Q: How can a nanobody grip a largely helical surface that mixes greasy side chains with charged ones? The target is a Spy/CpxP family protein refolding chaperone from Phenylobacterium sp.

Target: MTADLIRLHDDLRLSDGQEADWKAYTLAVAPSQDLLARHRATSELLPLVPTPRRIALIEATMAQDNLDFKRQSAAVNAFYGKLTPDQQKVFDRETLPPSDAGGDRR

Starting nanobody: QVQLVESGGGLVQAGGSLRLSCAASGSTGSIFIMGWYRQAPGKERELVAAIRVRFGSAYYADSVKGRFTISRDNAKNTVYLQMNSLKPEDTAVYYCAAISYELFKVYWGQGTQVTVSS

Folding the sequences together gives this model.
């Protein structure tokens, strides 16, 4: 798990009945072997093919990445729905992308 | 461009542990997956473990599940591979990899040697 997932798990203070839901969520949002293989293949092929084929490879990769994102988003929403309101506030606060390190103006 | 620098490889006895580190620098904002591959002599480079940079759990190859743990420090753009219960079969050059949305590139480190003696 990432450091963010370890912290989130600790801070959510999940009940025993929620731990199975946590495991399902973390498995669903893990990178798949198909995604990893697809990106490796595309990266290795791009310099070897002419521009029209590069465009086709990129489009196919983006299409599958979008399907992966939709599946992962559905798993996030399903897990979120099983949290208490207090746990949802923790989830919302802790899953924001990292802020800009130069946030001294705020 | 992204630069990846591995460290932490070495010689260790079977049953021992090592912790690999991979620091990413440069245009890292488009990286969404980081991971570890390994290549043993005479074999193809194989996926060991990978982690989504944001809000994902890890993938592990079956051969390392329960023994290896990948983790990431978001503040340092660094990913770690904790390797426990090492076996001679784990002997390989370990490569860090980063997958970027920008130009659909996979970046590779130069590798770090891990040698597990019996």
């Amino acid at each position: 798990m990432t450091a963010d997932l370890i912290r989130l798990h600790d801070d959510l203070r999940l009940s025993d009945g929620q731990e199975a839901d946590w495991k399902a969520y973390t498995l669903a949002v893990a990178p798949s072997q198909d995604l990893l293989a697809r990106h490796r293949a595309t990266s290795e092929l791009l310099p070897l093919v002419p521009t029209p084929r590069r465009i086709a490879l990129i489009e196919a990769t983006m299409a599958q990445d979008n399907l992966d994102f939709k599946r992962q988003s559905a798993a996030v929403n399903a897990f979120y729905g099983k949290l208490t309101p207090d746990q949802q506030k923790v989830f919302d606060r802790e899953t924001l992308p990292p802020s800009d390190a130069g946030g001294d103006r705020r | 461009q992204v630069q990846l620098v591995e460290s932490g490889g070495g010689l260790v006895q079977a049953g021992g542990s090592l912790r690999l580190s991979c620091a990413a620098s440069g245009s890292t904002g488009s990286i969404f997956i980081m991971g570890w591959y390994r290549q043993a002599p005479g074999k193809e480079r194989e996926l060991v473990a990978a982690i989504r940079v944001r809000f994902g759990s890890a993938y592990y190859a079956d051969s390392v599940k329960g023994r290896f743990t990948i983790s990431r420090d978001n503040a340092k753009n660094t990913v770690y591979l904790q390797m426990n219960s090492l076996k001679p079969e784990d002997t390989a050059v370990y490569y860090c990899a980063a997958i970027s949305y920008e130009l659909f590139k996979v970046y590779w480190g130069q590798g770090t040697q891990v040698t597990v003696s019996s």

A: It has to cover the nonpolar patches without stranding polar groups away from water. Residues are numbered sequentially along each chain, without an antibody numbering scheme. All structures and binding outcomes here are computed, not measured.

Q: The first variant is G56Y+L103G+K105P. In CDR2, G56 grazes target T2, L5 and V29; in CDR3, L103 and K105 brush target L46 and S43, respectively. Is it a stronger or weaker candidate?

A: Stronger, the prediction suggests, and it becomes the current lead. The pose shifts. Y56 rests against target D4, L5, E94 and T95, with hydrogen bonds involving its own backbone and T2, and the backbone of E94. G103 and P105 make little contact. The ring plausibly fills vacant space, but the three replacements share the credit.

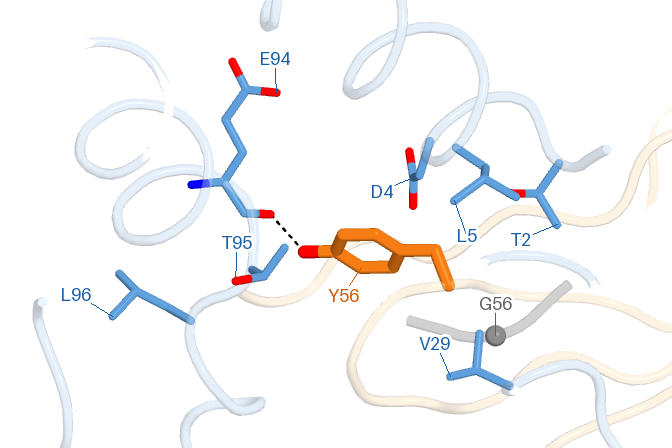
G56Y is shown near target T2, D4, L5, E94 and T95, with the old side chain gray, the new one orange and target residues blue. Only one of the repeated predictions is pictured each time, with dashes for its possible hydrogen bonds; the text counts only contacts that most of the models share.

Q: In CDR2, R54 lies against target P97, and F55 against target Q72, V76, F91 and T95. Is R54Y+F55I affinity-enhancing, reducing or neutral?

A: Strongly affinity-reducing, by prediction. No reliable binding arrangement emerges. Losing a charge or an aromatic ring could be responsible, and the pair cannot tell us which.

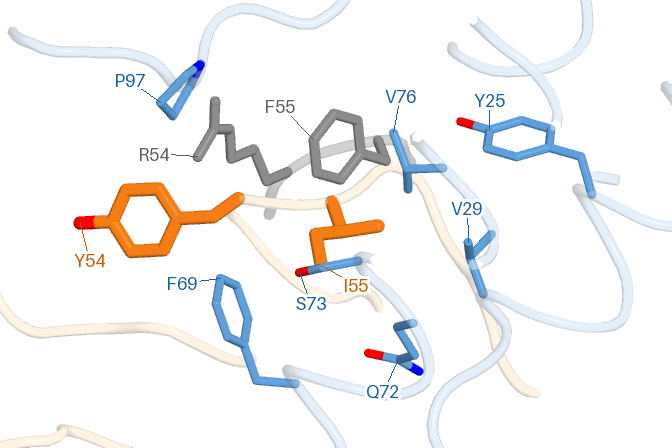
R54Y+F55I is shown with target Q72, V76 and P97.

Q: R52, also in CDR2, contacts target V29, P31 and Q72, hydrogen-bonds to Q72 and the V29 backbone, and forms a salt bridge with target D68. Does R52V favour complex formation?

A: Formation is predicted to be heavily disfavoured, and the nanobody has no dependable placement. Valine is short and uncharged, so it presumably cannot replace arginine's reach or polar bonds.

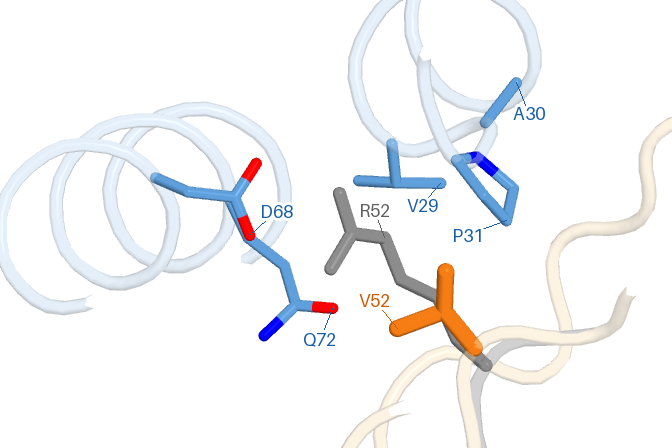
R52V is overlaid on the lead's pose beside target V29, P31, D68 and Q72.

Q: In CDR3, I99 sits against target L36 and H39, while Y101 skims target M62, D65 and F69. Would I99F+Y101D bind more strongly or more weakly?

A: More strongly, as modelled, making it the current lead. F99 keeps the same partners, and D101 only grazes target R105. Binder F104 gains packing against target H39, T61 and M62, although binder R52 loses its bonds to D68 and Q72. Either replacement could be behind the gain.

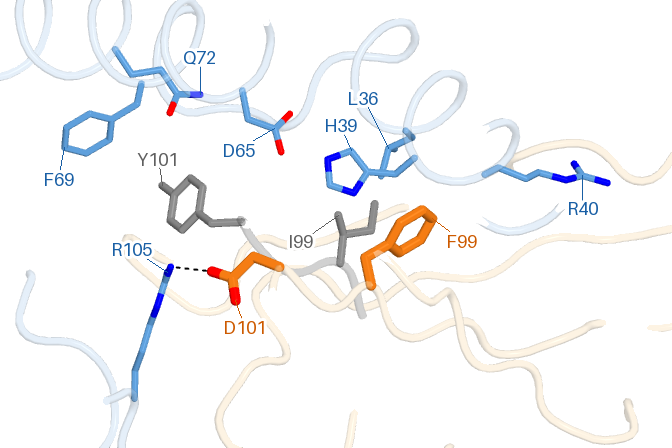
I99F+Y101D is shown with target L36, H39, D65 and R105.

Q: D101 has just that faint contact with target R105. How would you categorise the reversal, D101Y?

A: As affinity-enhancing in the prediction, so the lead changes again. Y101 leans on target R106, and binder R52 recovers its bonds to D68 and Q72. Tyrosine probably offers a broader surface than aspartate. This variant differs from the first only by I99F, which isolates that replacement as helpful, perhaps because a flat ring covers target L36 and H39 better.

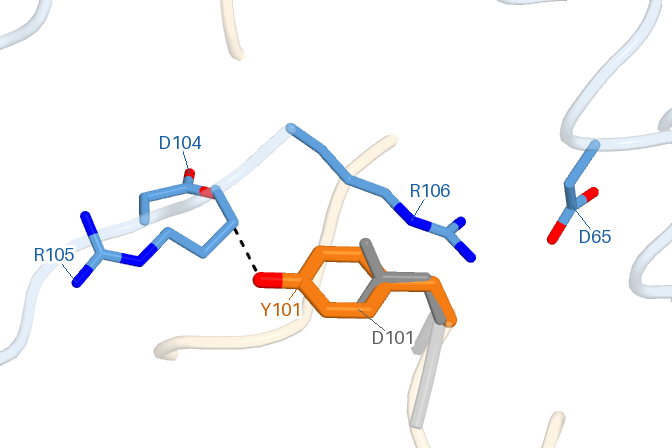
D101Y is shown near target D104, R105 and R106.

Q: A58 in CDR2 lightly touches target T2, A30 and P31. Is the complex favoured or disfavoured by A58T?

A: Disfavoured, according to the model, so the lead stays. T58 still only brushes A30 and P31, while binder R52 loses its salt bridge with target D68. The branched side chain may nudge the loop without adding useful contact.

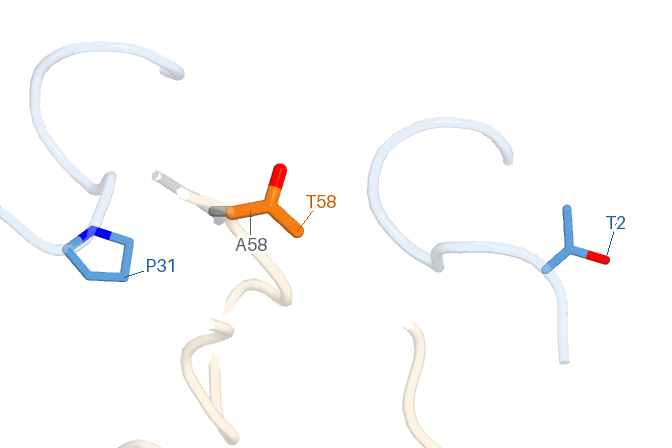
A58T is shown beside target T2 and P31.

Q: V106 in CDR3 nestles against target H39, R40 and S43, and its backbone hydrogen-bonds to S43. Does V106Y make a stronger or weaker candidate?

A: A much weaker one, the calculation suggests, with no trustworthy pose. Tyrosine is probably too large for a spot where the binder's backbone comes so close to the helix.

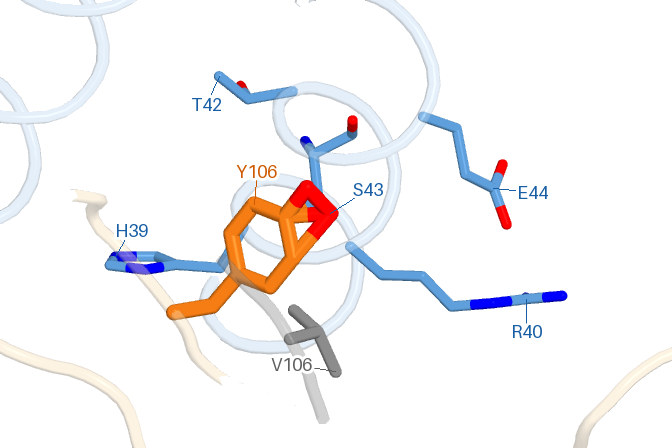
V106Y is shown with target H39, R40 and S43.

Q: A50 in CDR2 meets target P31. Does A50I enhance affinity, reduce it or leave it alone?

A: It sharply reduces predicted affinity, and the complex cannot be placed with confidence. Both side chains are nonpolar, so the likely trouble is size: isoleucine may prop the surfaces apart.

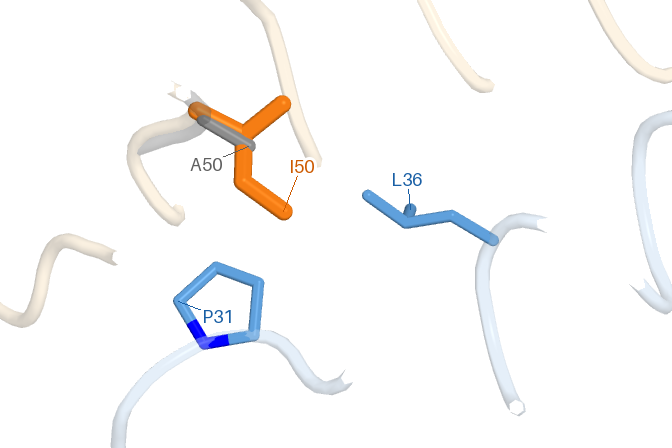
A50I is overlaid on the lead's pose near target P31 and L36.

Q: R54 contacts target P97. Y56 contacts target D4 and bonds through its backbone to target T2. S57 touches target V29 and hydrogen-bonds to its backbone. Does R54P+Y56G+S57T favour the complex?

A: The complex is expected to be strongly disfavoured. The pose moves, P54 has no lasting contact, G56 merely grazes T2, and T57 lies against target V29 and A30 without the hydrogen bond. Binder Y37 and F99 also lose target R40. Reshaping CDR2 seems to disturb distant contacts, though no single replacement can be blamed from this.

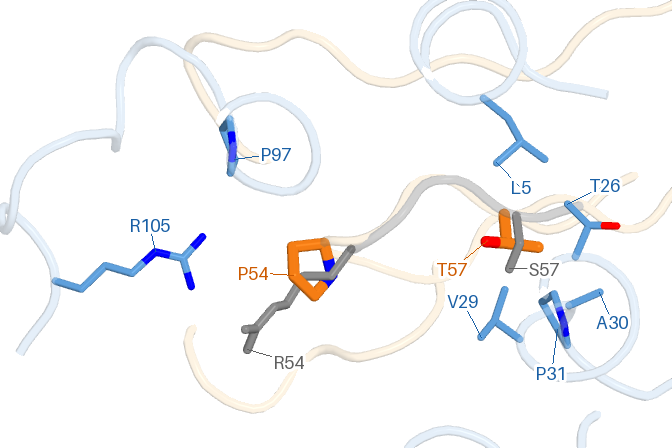
R54P+S57T is shown with target V29, A30 and P97.

Q: I33 in CDR1 covers target P31 and L36, and R54 still meets target P97. Is I33R+R54P stronger or weaker?

A: Far weaker in the model, which finds no convincing arrangement. Arginine would put a charge against a nonpolar patch, but the proline could equally be responsible.

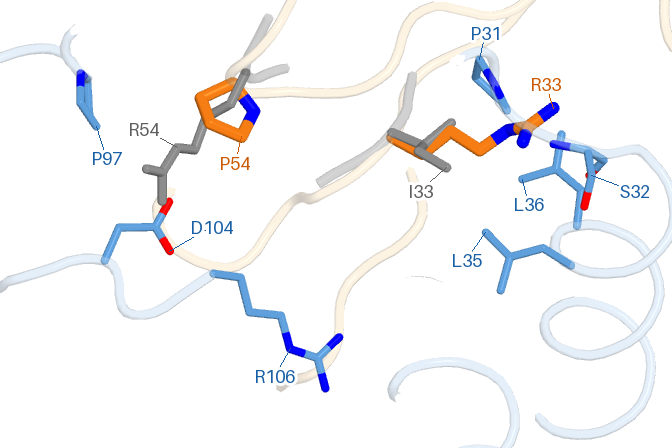
I33R+R54P is overlaid on the lead's pose near target P31, L36 and P97.

Q: Which category fits R54P alone, replacing that arginine beside target P97?

A: Strongly affinity-reducing, as computed. P54 still touches P97, but binder S57 switches its hydrogen bond from the backbone of target V29 to that of T26, and binder F104 loses target M62. Proline may distort the loop, and it removes a positive charge near acidic target D104. This replacement could suffice to explain the losses in both combinations containing it.

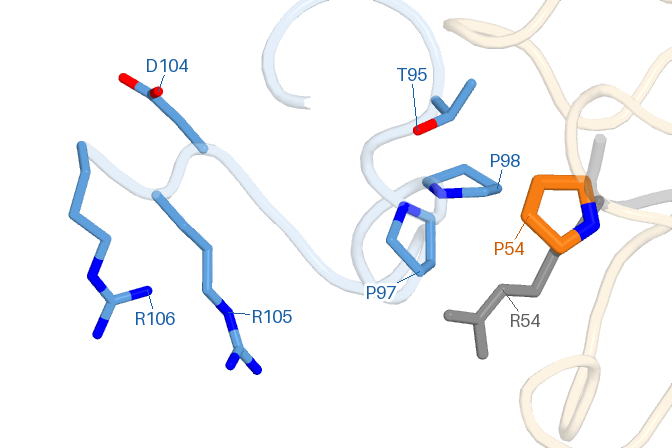
R54P is shown with target T95, P97 and D104.

Q: In CDR2, I51 contacts target T2, F55 contacts target T95, and Y56 meets target D4 and T2. Is binding favoured by I51F+F55L+Y56M?

A: It is predicted to be disfavoured. F51 only skims target P31, L55 lies against target V29, and M56 keeps D4 without the bond to T2. Binder R52 loses its salt bridge too. The rings at 55 and 56 may fit better than flexible aliphatic chains, but their effects cannot be separated from I51F.

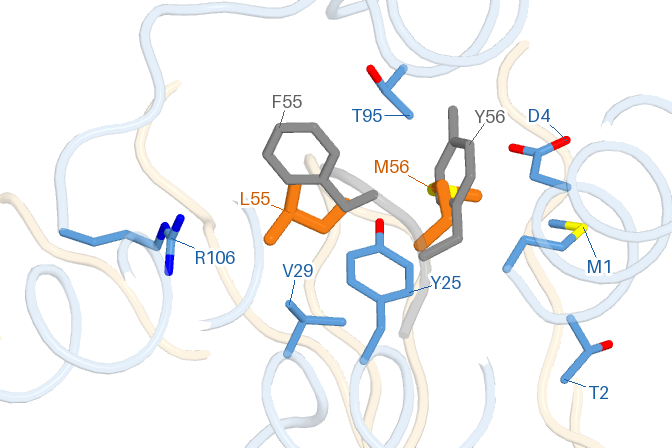
F55L+Y56M is shown with target T2, D4, V29 and T95.

Q: F32 in CDR1 rests on target H39. Would F32R be a stronger or weaker candidate?

A: Much weaker, the prediction indicates. R32 does hydrogen-bond to H39 and form a salt bridge with target D65. However, binder I33 loses target P31, binder F99 loses target R40, and binder R45 comes near R40, a like charge. The new polar bonds apparently fail to repay the lost packing and the cost of shedding water.

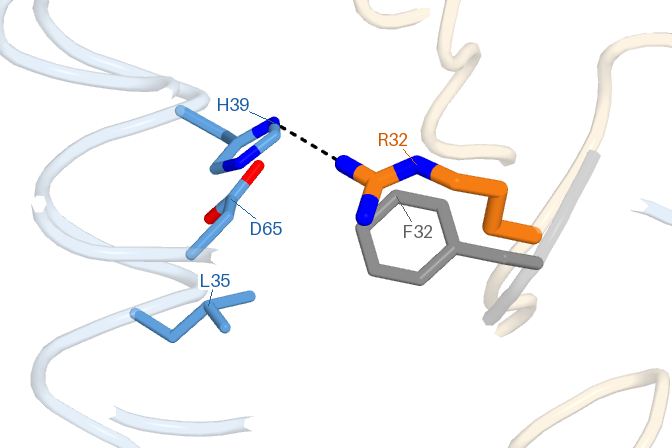
F32R is shown beside target L35, H39 and D65.

Q: A50 sits against target P31, and S100 in CDR3 grazes target H39. How would you classify A50I+S100L?

A: As greatly reducing modelled affinity, with no credible pose. A50I does that alone, so we learn only that S100L does not rescue it.

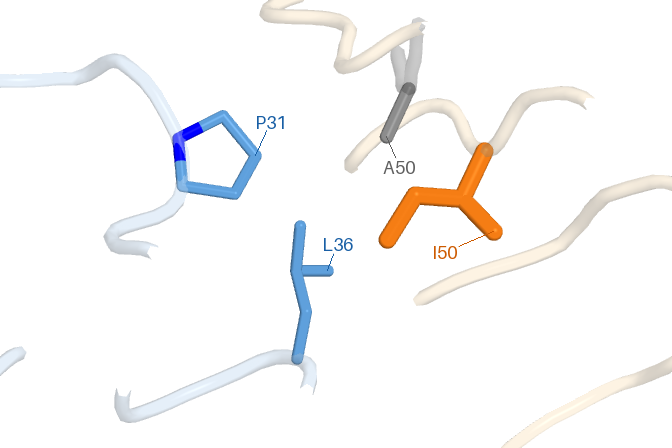
A50I is shown with target P31 and L36.

Q: F55 in CDR2 lies against target T95. Is complex formation favoured or disfavoured by F55Y?

A: Favoured, by the model's account, and this becomes the current lead. Y55 reaches target Q72, V76 and F91 as well as T95, as phenylalanine does in an earlier lead. Binder T28 and V53 gain contacts with target R105, while binder S57 loses its hydrogen bond to V29. Tyrosine may seat the ring better in this partly polar pocket, though no hydrogen bond from its hydroxyl appears to explain the gain.

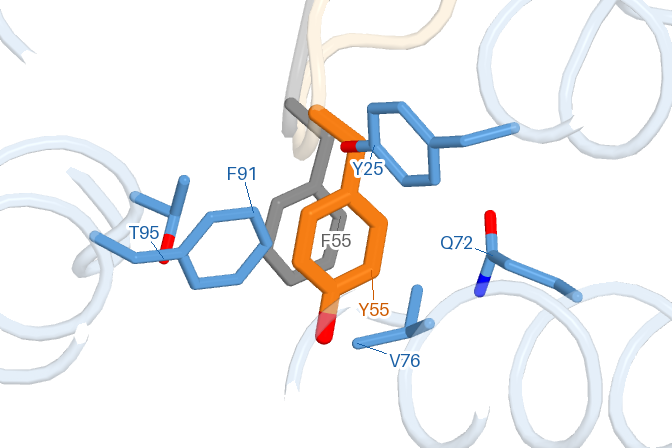
F55Y is shown with target Q72, V76, F91 and T95.

Q: Y59 in CDR2 spreads over target P31 and Q33. Is Y59D stronger or weaker?

A: Far weaker by prediction, with no well-defined pose. Aspartate probably loses the ring's cover over the proline and brings a charge with no obvious partner.

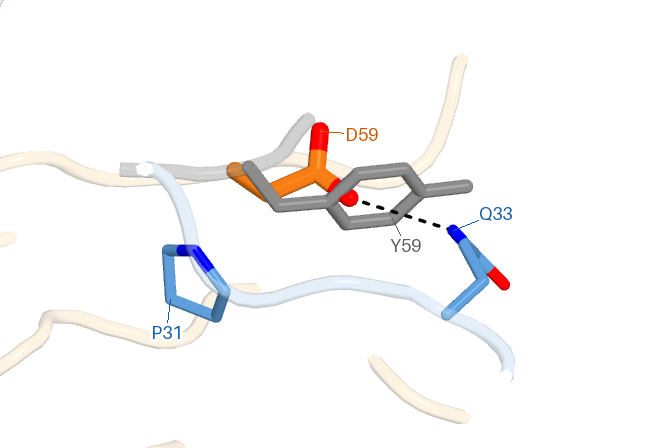
Y59D is shown beside target P31 and Q33.

Q: Which design is best overall?

A: The F55Y variant, which carries F55Y+G56Y+I99F+L103G+K105P. It is predicted to bind far better than the start, with a confidently modelled interface.

Final nanobody: QVQLVESGGGLVQAGGSLRLSCAASGSTGSIFIMGWYRQAPGKERELVAAIRVRYYSAYYADSVKGRFTISRDNAKNTVYLQMNSLKPEDTAVYYCAAFSYEGFPVYWGQGTQVTVSS

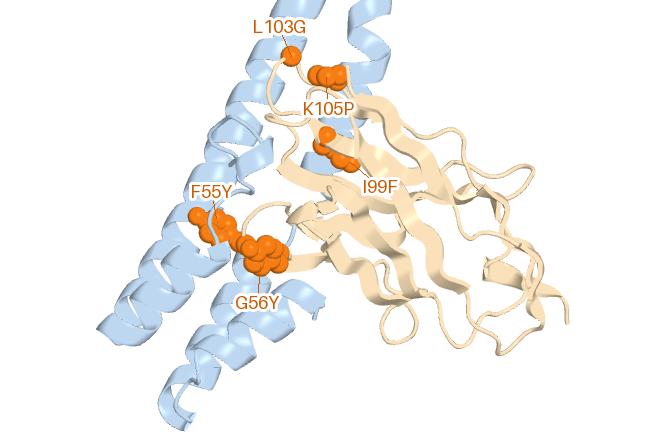
The whole final complex is shown with the target pale blue, the binder pale orange and the side chains that differ from the start as orange spheres.

Q: What does this target want from a binder?

A: The predictions favour aromatic packing around well-placed arginines. In CDR2, R52 reaches target V29, D68 and Q72, while R54 meets target P97 and, in the final design, forms a salt bridge with target D104. Tyrosine suits 55, against target Q72, V76, F91 and T95, and 59, over target P31 and Q33. Y56 fits beside target D4 and L5, though it is never tested alone.

Around target L36 and H39, the models favour nonpolar side chains: binder F32, I33 and F99, with F104 extending to target I58, T61 and M62. Tyrosine is preferred to aspartate at 101, near target R106.

They favour keeping binder A50, A58 and V106 small. Avoid extra bulk there, proline at 54, a short nonpolar residue at 52, and charges in place of the rings at 32 and 59, even when a new salt bridge is on offer.